Editing a nanobody against a thioesterase domain-containing protein

Target, a thioesterase domain-containing protein from the Rhizobium/Agrobacterium group: MVKKERDDVMETVVGLRDAGVTGRMNNSALLALAEEALARFWQARPTMENEPDFRPTKFECRLYGALKPGDLLRFTVTVDKIGGKSAGFAVAVECNKAHAADIEIVWTAVHPQTAEPVALPEELRDWLYQYLP

Starting nanobody, numbered sequentially along the chain: QVQLQESGGGLVQAGGSLRLSCAASGSIYRIFNMGWYRQAPGKQRELVAAIASTGGTRYANSVKGRFTISRDNAANTVYLQMNSLKPEDTAVYYCNVFALTSGGGMKIYWGQGTQVTVSS

This is the structural model for those sequences.
Amino acid sequence: MVKKERDDVMETVVGLRDAGVTGRMNNSALLALAEEALARFWQARPTMENEPDFRPTKFECRLYGALKPGDLLRFTVTVDKIGGKSAGFAVAVECNKAHAADIEIVWTAVHPQTAEPVALPEELRDWLYQYLP
Amino acid sequence: QVQLQESGGGLVQAGGSLRLSCAASGSIYRIFNMGWYRQAPGKQRELVAAIASTGGTRYANSVKGRFTISRDNAANTVYLQMNSLKPEDTAVYYCNVFALTSGGGMKIYWGQGTQVTVSS
Repeated sequence: MVKKERDDVMETVVGLRDAGVTGRMNNSALLALAEEALARFWQARPTMENEPDFRPTKFECRLYGALKPGDLLRFTVTVDKIGGKSAGFAVAVECNKAHAADIEIVWTAVHPQTAEPVALPEELRDWLYQYLP
Repeated sequence: QVQLQESGGGLVQAGGSLRLSCAASGSIYRIFNMGWYRQAPGKQRELVAAIASTGGTRYANSVKGRFTISRDNAANTVYLQMNSLKPEDTAVYYCNVFALTSGGGMKIYWGQGTQVTVSS
């Protein structure tokens, strides 16, 4: 049986270059991987004509344990809130099958020319609801 | 603000190879992910391969082992090497990129598509 690769899940191993002087994974490296997981998820969706631009407007990380080189990380992306003009994404991080971090990323929809916040298009809102737990 | 130019499509016999290219130009600050999709007549568009800015790749099961995606970040170009082509690979192939423009917005951009036809 051949399993379809999931767009909402990303796995990686913590590299030596991801660690700082403490021997623990840098927060900046973890956040960069969470952004990669979200970008991978986002690119998989069907797109529409005349989509708005998006800007990241909030970034929050809660750590529950230390991460070290050699650890196997699993990033799972969900939609945790849908506003009128914004979408919030939760990126749950498991380390060796144990819950290691929660990362919230909020994107605000903006007009491509003016950068003013705009309403999320109805079709996009409908797609996002499919990933709300 | 961002334009994608696909090339490399065409007609090829089963078992043959093609290499697709897609160059992104315009007011680009950063490209996150780049990917190739395809759409055969009467079917939905499907992911073929994607590549992250850090080099991570993924492939549709139907093309694993036959297709290879790569990117040249300096040229903002993504490639798809297609080997051991089969008639069922016949489709219009589209590239896309998730890009941050110089204006600060992030958006998915699509190419116009290039036809790949595999004859028996």

All structures and binding effects here are predicted by computation, not measured in a laboratory.

The starting nanobody is the first template. In its CDR3, F98 rests against target A39, W42 and W107, while G105 grazes target D53, F54 and R55. True or false: a design with F98L and G105A is predicted to bind about as well as the template? False; it is predicted to bind worse. No reliable pose emerges, perhaps because leucine cannot replace an aromatic ring beside two tryptophans, though G105A may contribute.

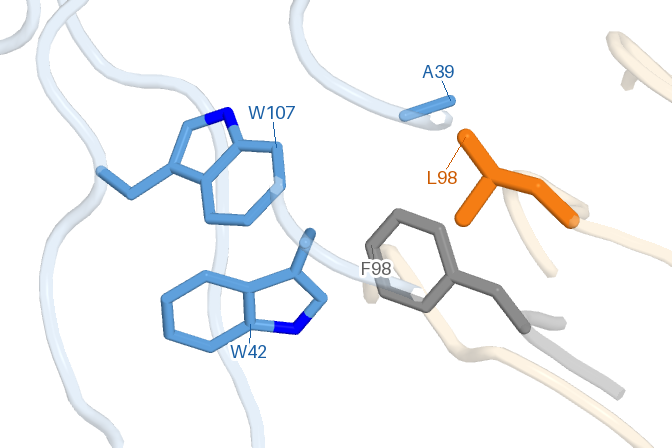
F98L beside target A39, W42 and W107, with the old side chain gray, the new one orange and target residues blue. These views use one predicted model apiece and draw its polar contacts as dashes; some don't hold up in repeat predictions, and the text doesn't count them.

F32 in CDR1 brushes target A39. R58 in CDR2 lies against target E5 and the like-charged R40, and forms a salt bridge with D7. Could you say whether F32L with R58M is favourable? No, the prediction is strongly unfavourable. The complex cannot be modelled with confidence; losing the salt bridge is one plausible cause.

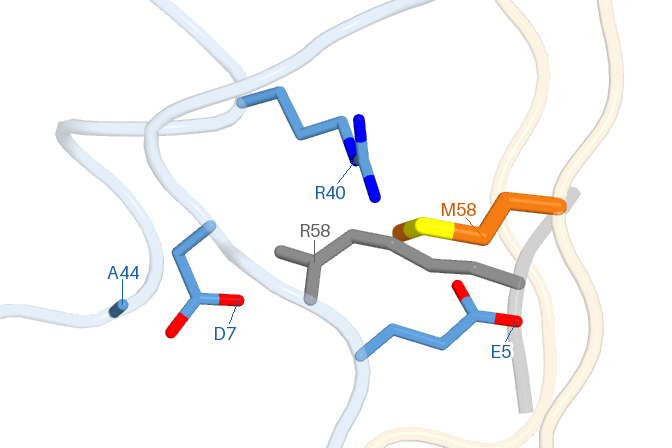
R58M with target E5, D7, R40 and A44.

A52 in CDR2 touches target E36, and K107 in CDR3 only skims target E51 and D53. Does A52L with K107R make a stronger binder? Yes, stronger in the model. L52 reaches target M10, and R107 forms a salt bridge with D53. Added nonpolar contact and better charge pairing could both help. This design becomes the template.

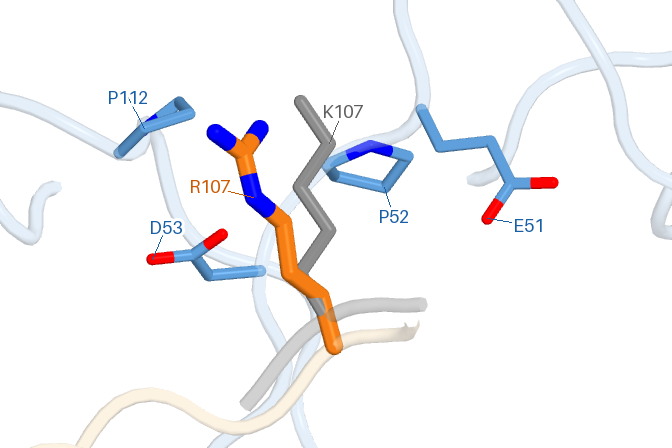
K107R with target E51, P52, D53 and P112.

G105 has little contact with the target's D53 to R55 strand, while I108, also in CDR3, leans on target W42 and Q43. Is it true that G105Y with I108N leaves predicted binding about equal? No, it improves. Y105 lies against target R55, V110 and A115, probably covering surface that glycine leaves bare, and N108 hydrogen-bonds to R45. Binder R30 and F32 gain contacts with a target helix, while N96, G103 and W110 lose some. Both edits enter the template.

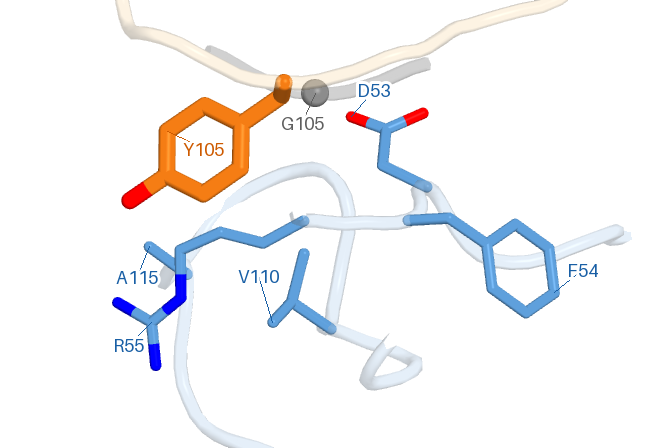
G105Y with target D53, F54, R55, V110 and A115.

R30 in CDR1 forms salt bridges with target E35 and E36 and hydrogen-bonds to the backbone of A32. R107 pairs with target D53 and bonds to the backbone of P112. Would R30W with R107F be a favourable change? No, it is predicted to be very harmful. No dependable pose is found, plausibly because neutral rings cannot pair with either acidic patch.

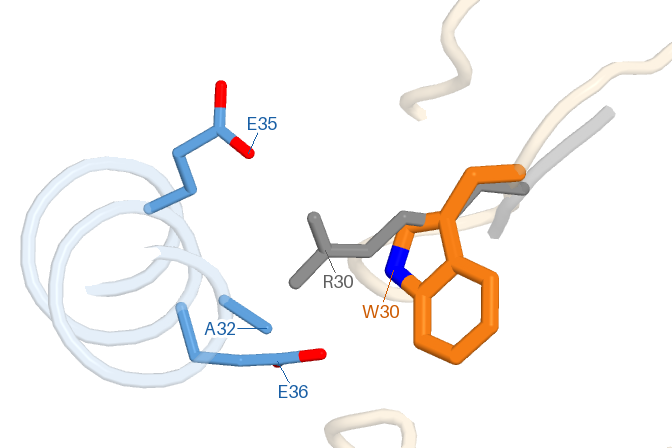
R30W with target A32, E35 and E36.

R58 pairs with target D7 and touches R40, bonding to its backbone, while N108 hydrogen-bonds to target R45. Is a design with R58E and N108P stronger than the template? No, it is computed to be far weaker. E58 gains a salt bridge with R40 but loses D7 and sits near the like-charged E5. P108 merely grazes Q43, and other contacts rearrange. Charge reversal seems to trade one repulsion for another, and proline may also strain CDR3.

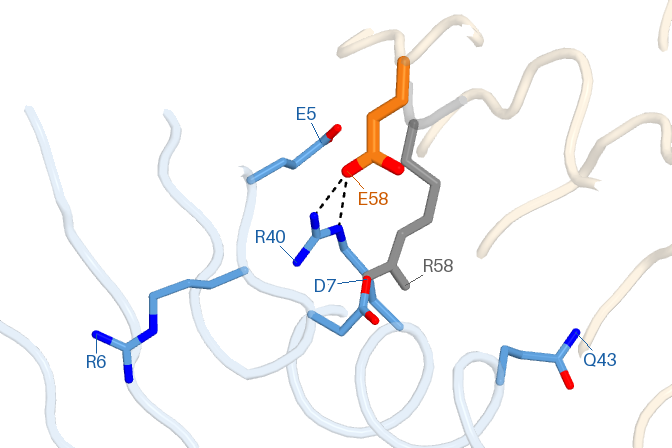
R58E with target E5, R6, D7, R40 and Q43.

R30I replaces the arginine that meets target A32, E35 and E36, and N108V replaces the asparagine bonded to target R45. True or false: predicted binding stays about the same? False; it is much worse. The model settles on no trustworthy pose. Neither new side chain can hydrogen-bond, but an earlier template accommodates isoleucine at 108, so suspicion falls more on losing R30.

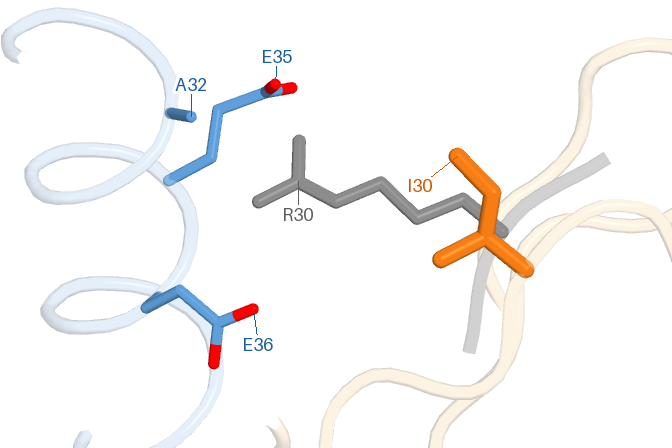
R30I with target A32, E35 and E36.

R58 sits against target D7 and R40, and G104 in CDR3 lightly touches target F54, R55 and P56. Could you say whether R58Y with G104D helps? No, it is strongly unfavourable in the prediction. The pose is uncertain. Tyrosine cannot form the salt bridge with D7, and aspartate may restrict a loop that needs glycine's flexibility.

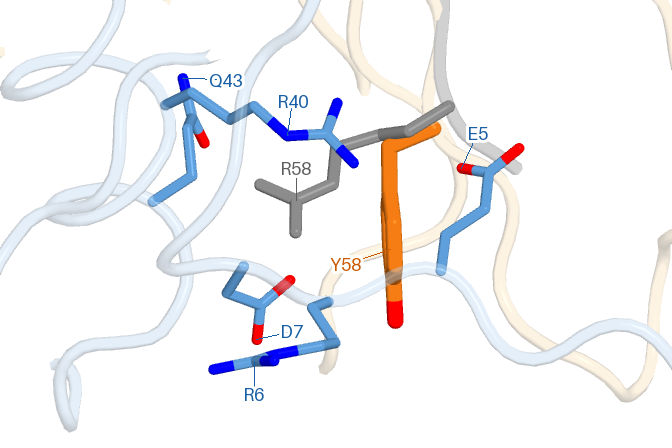
R58Y with target E5, R6, D7, R40 and Q43.

F98 lies against target A39, W42 and W107, and N108 bonds to target R45. Does F98D with N108K bind more strongly? No, it is expected to bind far more weakly. D98 forms a salt bridge with R45 but gives up the aromatic packing, and K108 puts a positive charge near that same arginine. Binder M106 also loses target P56. The new ion pair apparently cannot repay these costs.

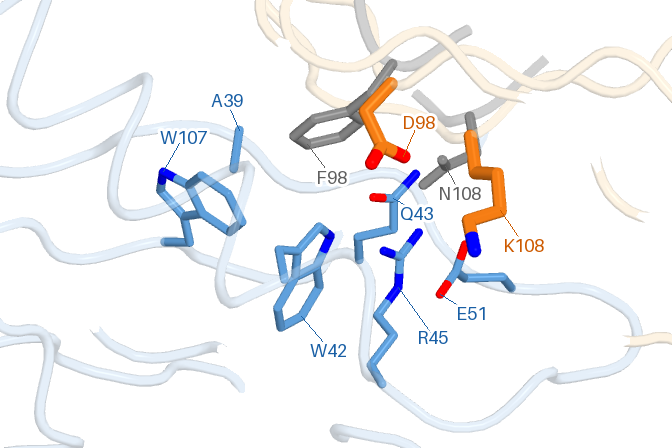
F98D and N108K with target A39, W42, Q43, R45, E51 and W107.

N33 in CDR1 hydrogen-bonds to target Q43 and the backbone of A39. M106 in CDR3 touches target F54, P56 and W107, and bonds backbone to backbone with F54. True or false: N33E with M106L binds about as well as the template? False; it is predicted to bind better. L106 keeps those contacts, while E33 only brushes Q43. Binder F98 gains target Q43, L100 gains P56, and G103 regains a backbone bond to R55. CDR3 may be seated better, though the contacts at the edited positions do not explain the gain. This is the new template.

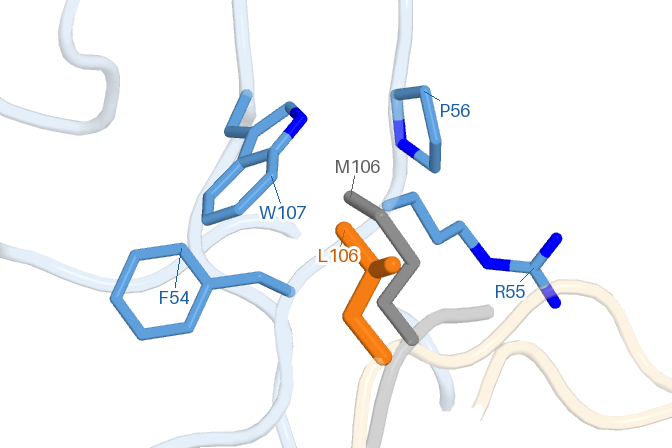
M106L with target F54, R55, P56 and W107.

R30 pairs with target E35 and E36, and G103 in CDR3 bonds through its backbone to target R55. Is R30W with G103E favourable? No, the computed effect is unfavourable. W30 offers a hydrogen bond to E36 in place of the salt bridges, and E103 hardly reaches R55. Either loss could matter, and an opposite charge nearby evidently does not guarantee a salt bridge.

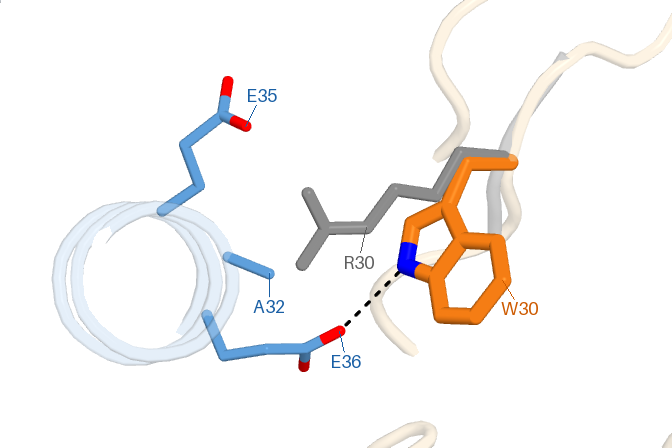
R30W with target A32, E35 and E36.

Y29 in CDR1 has no lasting target contact, whereas F98 touches target A39, W42, Q43 and W107. Is a design with Y29S and F98M the stronger binder? No, it is predicted to be much weaker. No convincing pose results. As with leucine and aspartate at 98, the missing ring is a likely cause, although Y29 could be supporting its own loop.

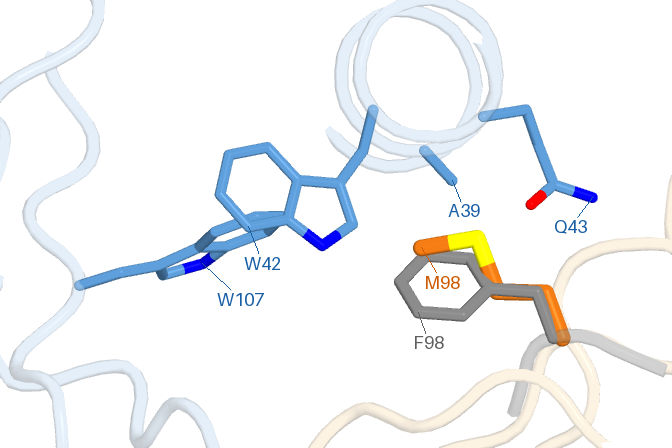
F98M with target A39, W42, Q43 and W107.

F32 rests on target E35 and A39. T54 in CDR2 touches target E36 and bonds to it through the backbone. True or false: F32I with T54S binds about as well as the template? True, the predictions are about equal. I32 shifts to E36, S54 adds a side-chain hydrogen bond to E36, and binder E33 pairs with target R40. However, R30 loses its salt bridge with E36 and G103 its bond to R55. Gains and losses seem to cancel, and the template is unchanged.

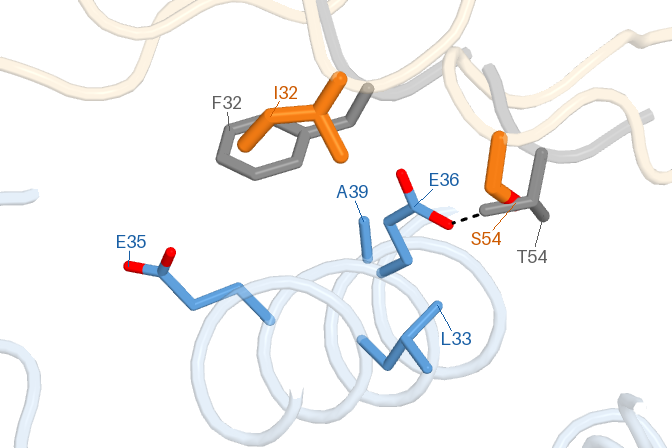
F32I and T54S with target L33, E35, E36 and A39.

T54 still meets target E36, while nearby G56 in CDR2 makes no consistent contact. Could you say whether T54S with G56I is favourable? Yes, it is predicted to be. S54 again bonds to E36 through both backbone and side chain. I56 nestles against target M10 and T12, and its backbone bonds to R40. Since T54S brings no net gain alongside F32I, the added packing of I56 is a likely contributor, though it is not tested alone. Both edits join the template.

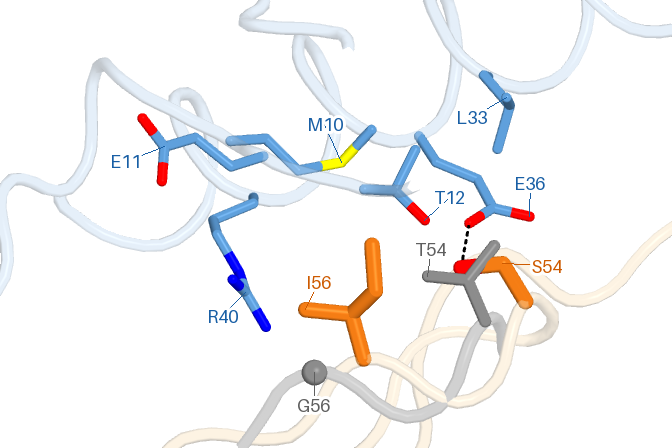
T54S and G56I with target M10, E11, T12, L33, E36 and R40.

F32 lies against target E35 and A39, and R107 forms a salt bridge with target D53. Does F32M with R107N make a stronger binder? No, a weaker one in the model. M32 keeps the same neighbours, but N107 offers D53 only a hydrogen bond, and binder L106 loses contact with target R55. The lost charge pairing is the likelier cause.

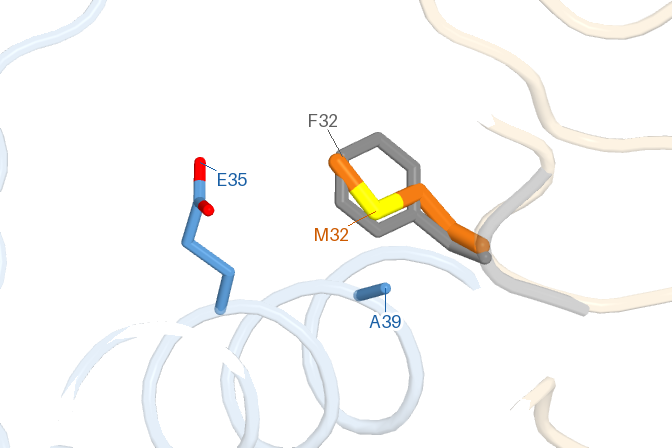
F32M with target E35 and A39.

The best design carries N33E, A52L, T54S, G56I, G105Y, M106L, K107R and I108N, and is predicted to bind far better than the start, with a confidently modelled interface.

Final sequence: QVQLQESGGGLVQAGGSLRLSCAASGSIYRIFEMGWYRQAPGKQRELVAAILSSGITRYANSVKGRFTISRDNAANTVYLQMNSLKPEDTAVYYCNVFALTSGGYLRNYWGQGTQVTVSS

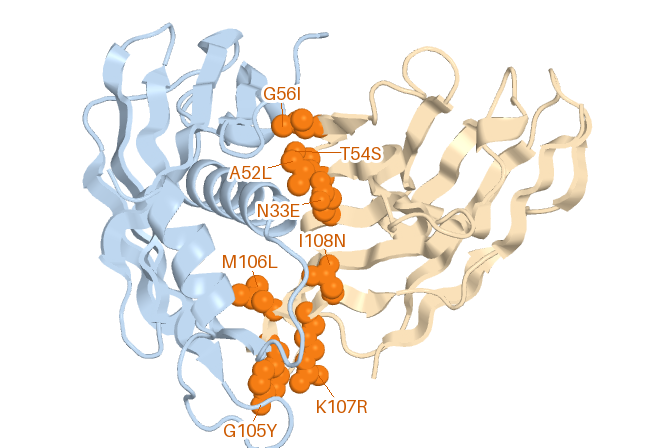
The final complex, with the target pale blue, the binder pale orange and side chains that differ from the start as orange spheres.

What does this target want from a binder? The predictions favor an aromatic F98 against target A39, W42, Q43 and W107, and arginines facing acidic residues: R30 at target E35 and E36, R58 at D7, and R107 at D53. In CDR2, they favor nonpolar L52 and I56 near target M10, with serines 53 and 54 hydrogen-bonding to E36. In CDR3, they favor Y105 across target R55, V110 and A115, and L106 against F54, P56 and W107, with its backbone bonded to F54. Neutral, polar N108 ends up bonded to target Q43.

Because the edits come in pairs, each preference is an inference. The predictions argue against removing the ring at binder position 98, neutralising or reversing the three arginines and, more tentatively, placing lysine or proline at 108 or acids at glycines 103 and 104.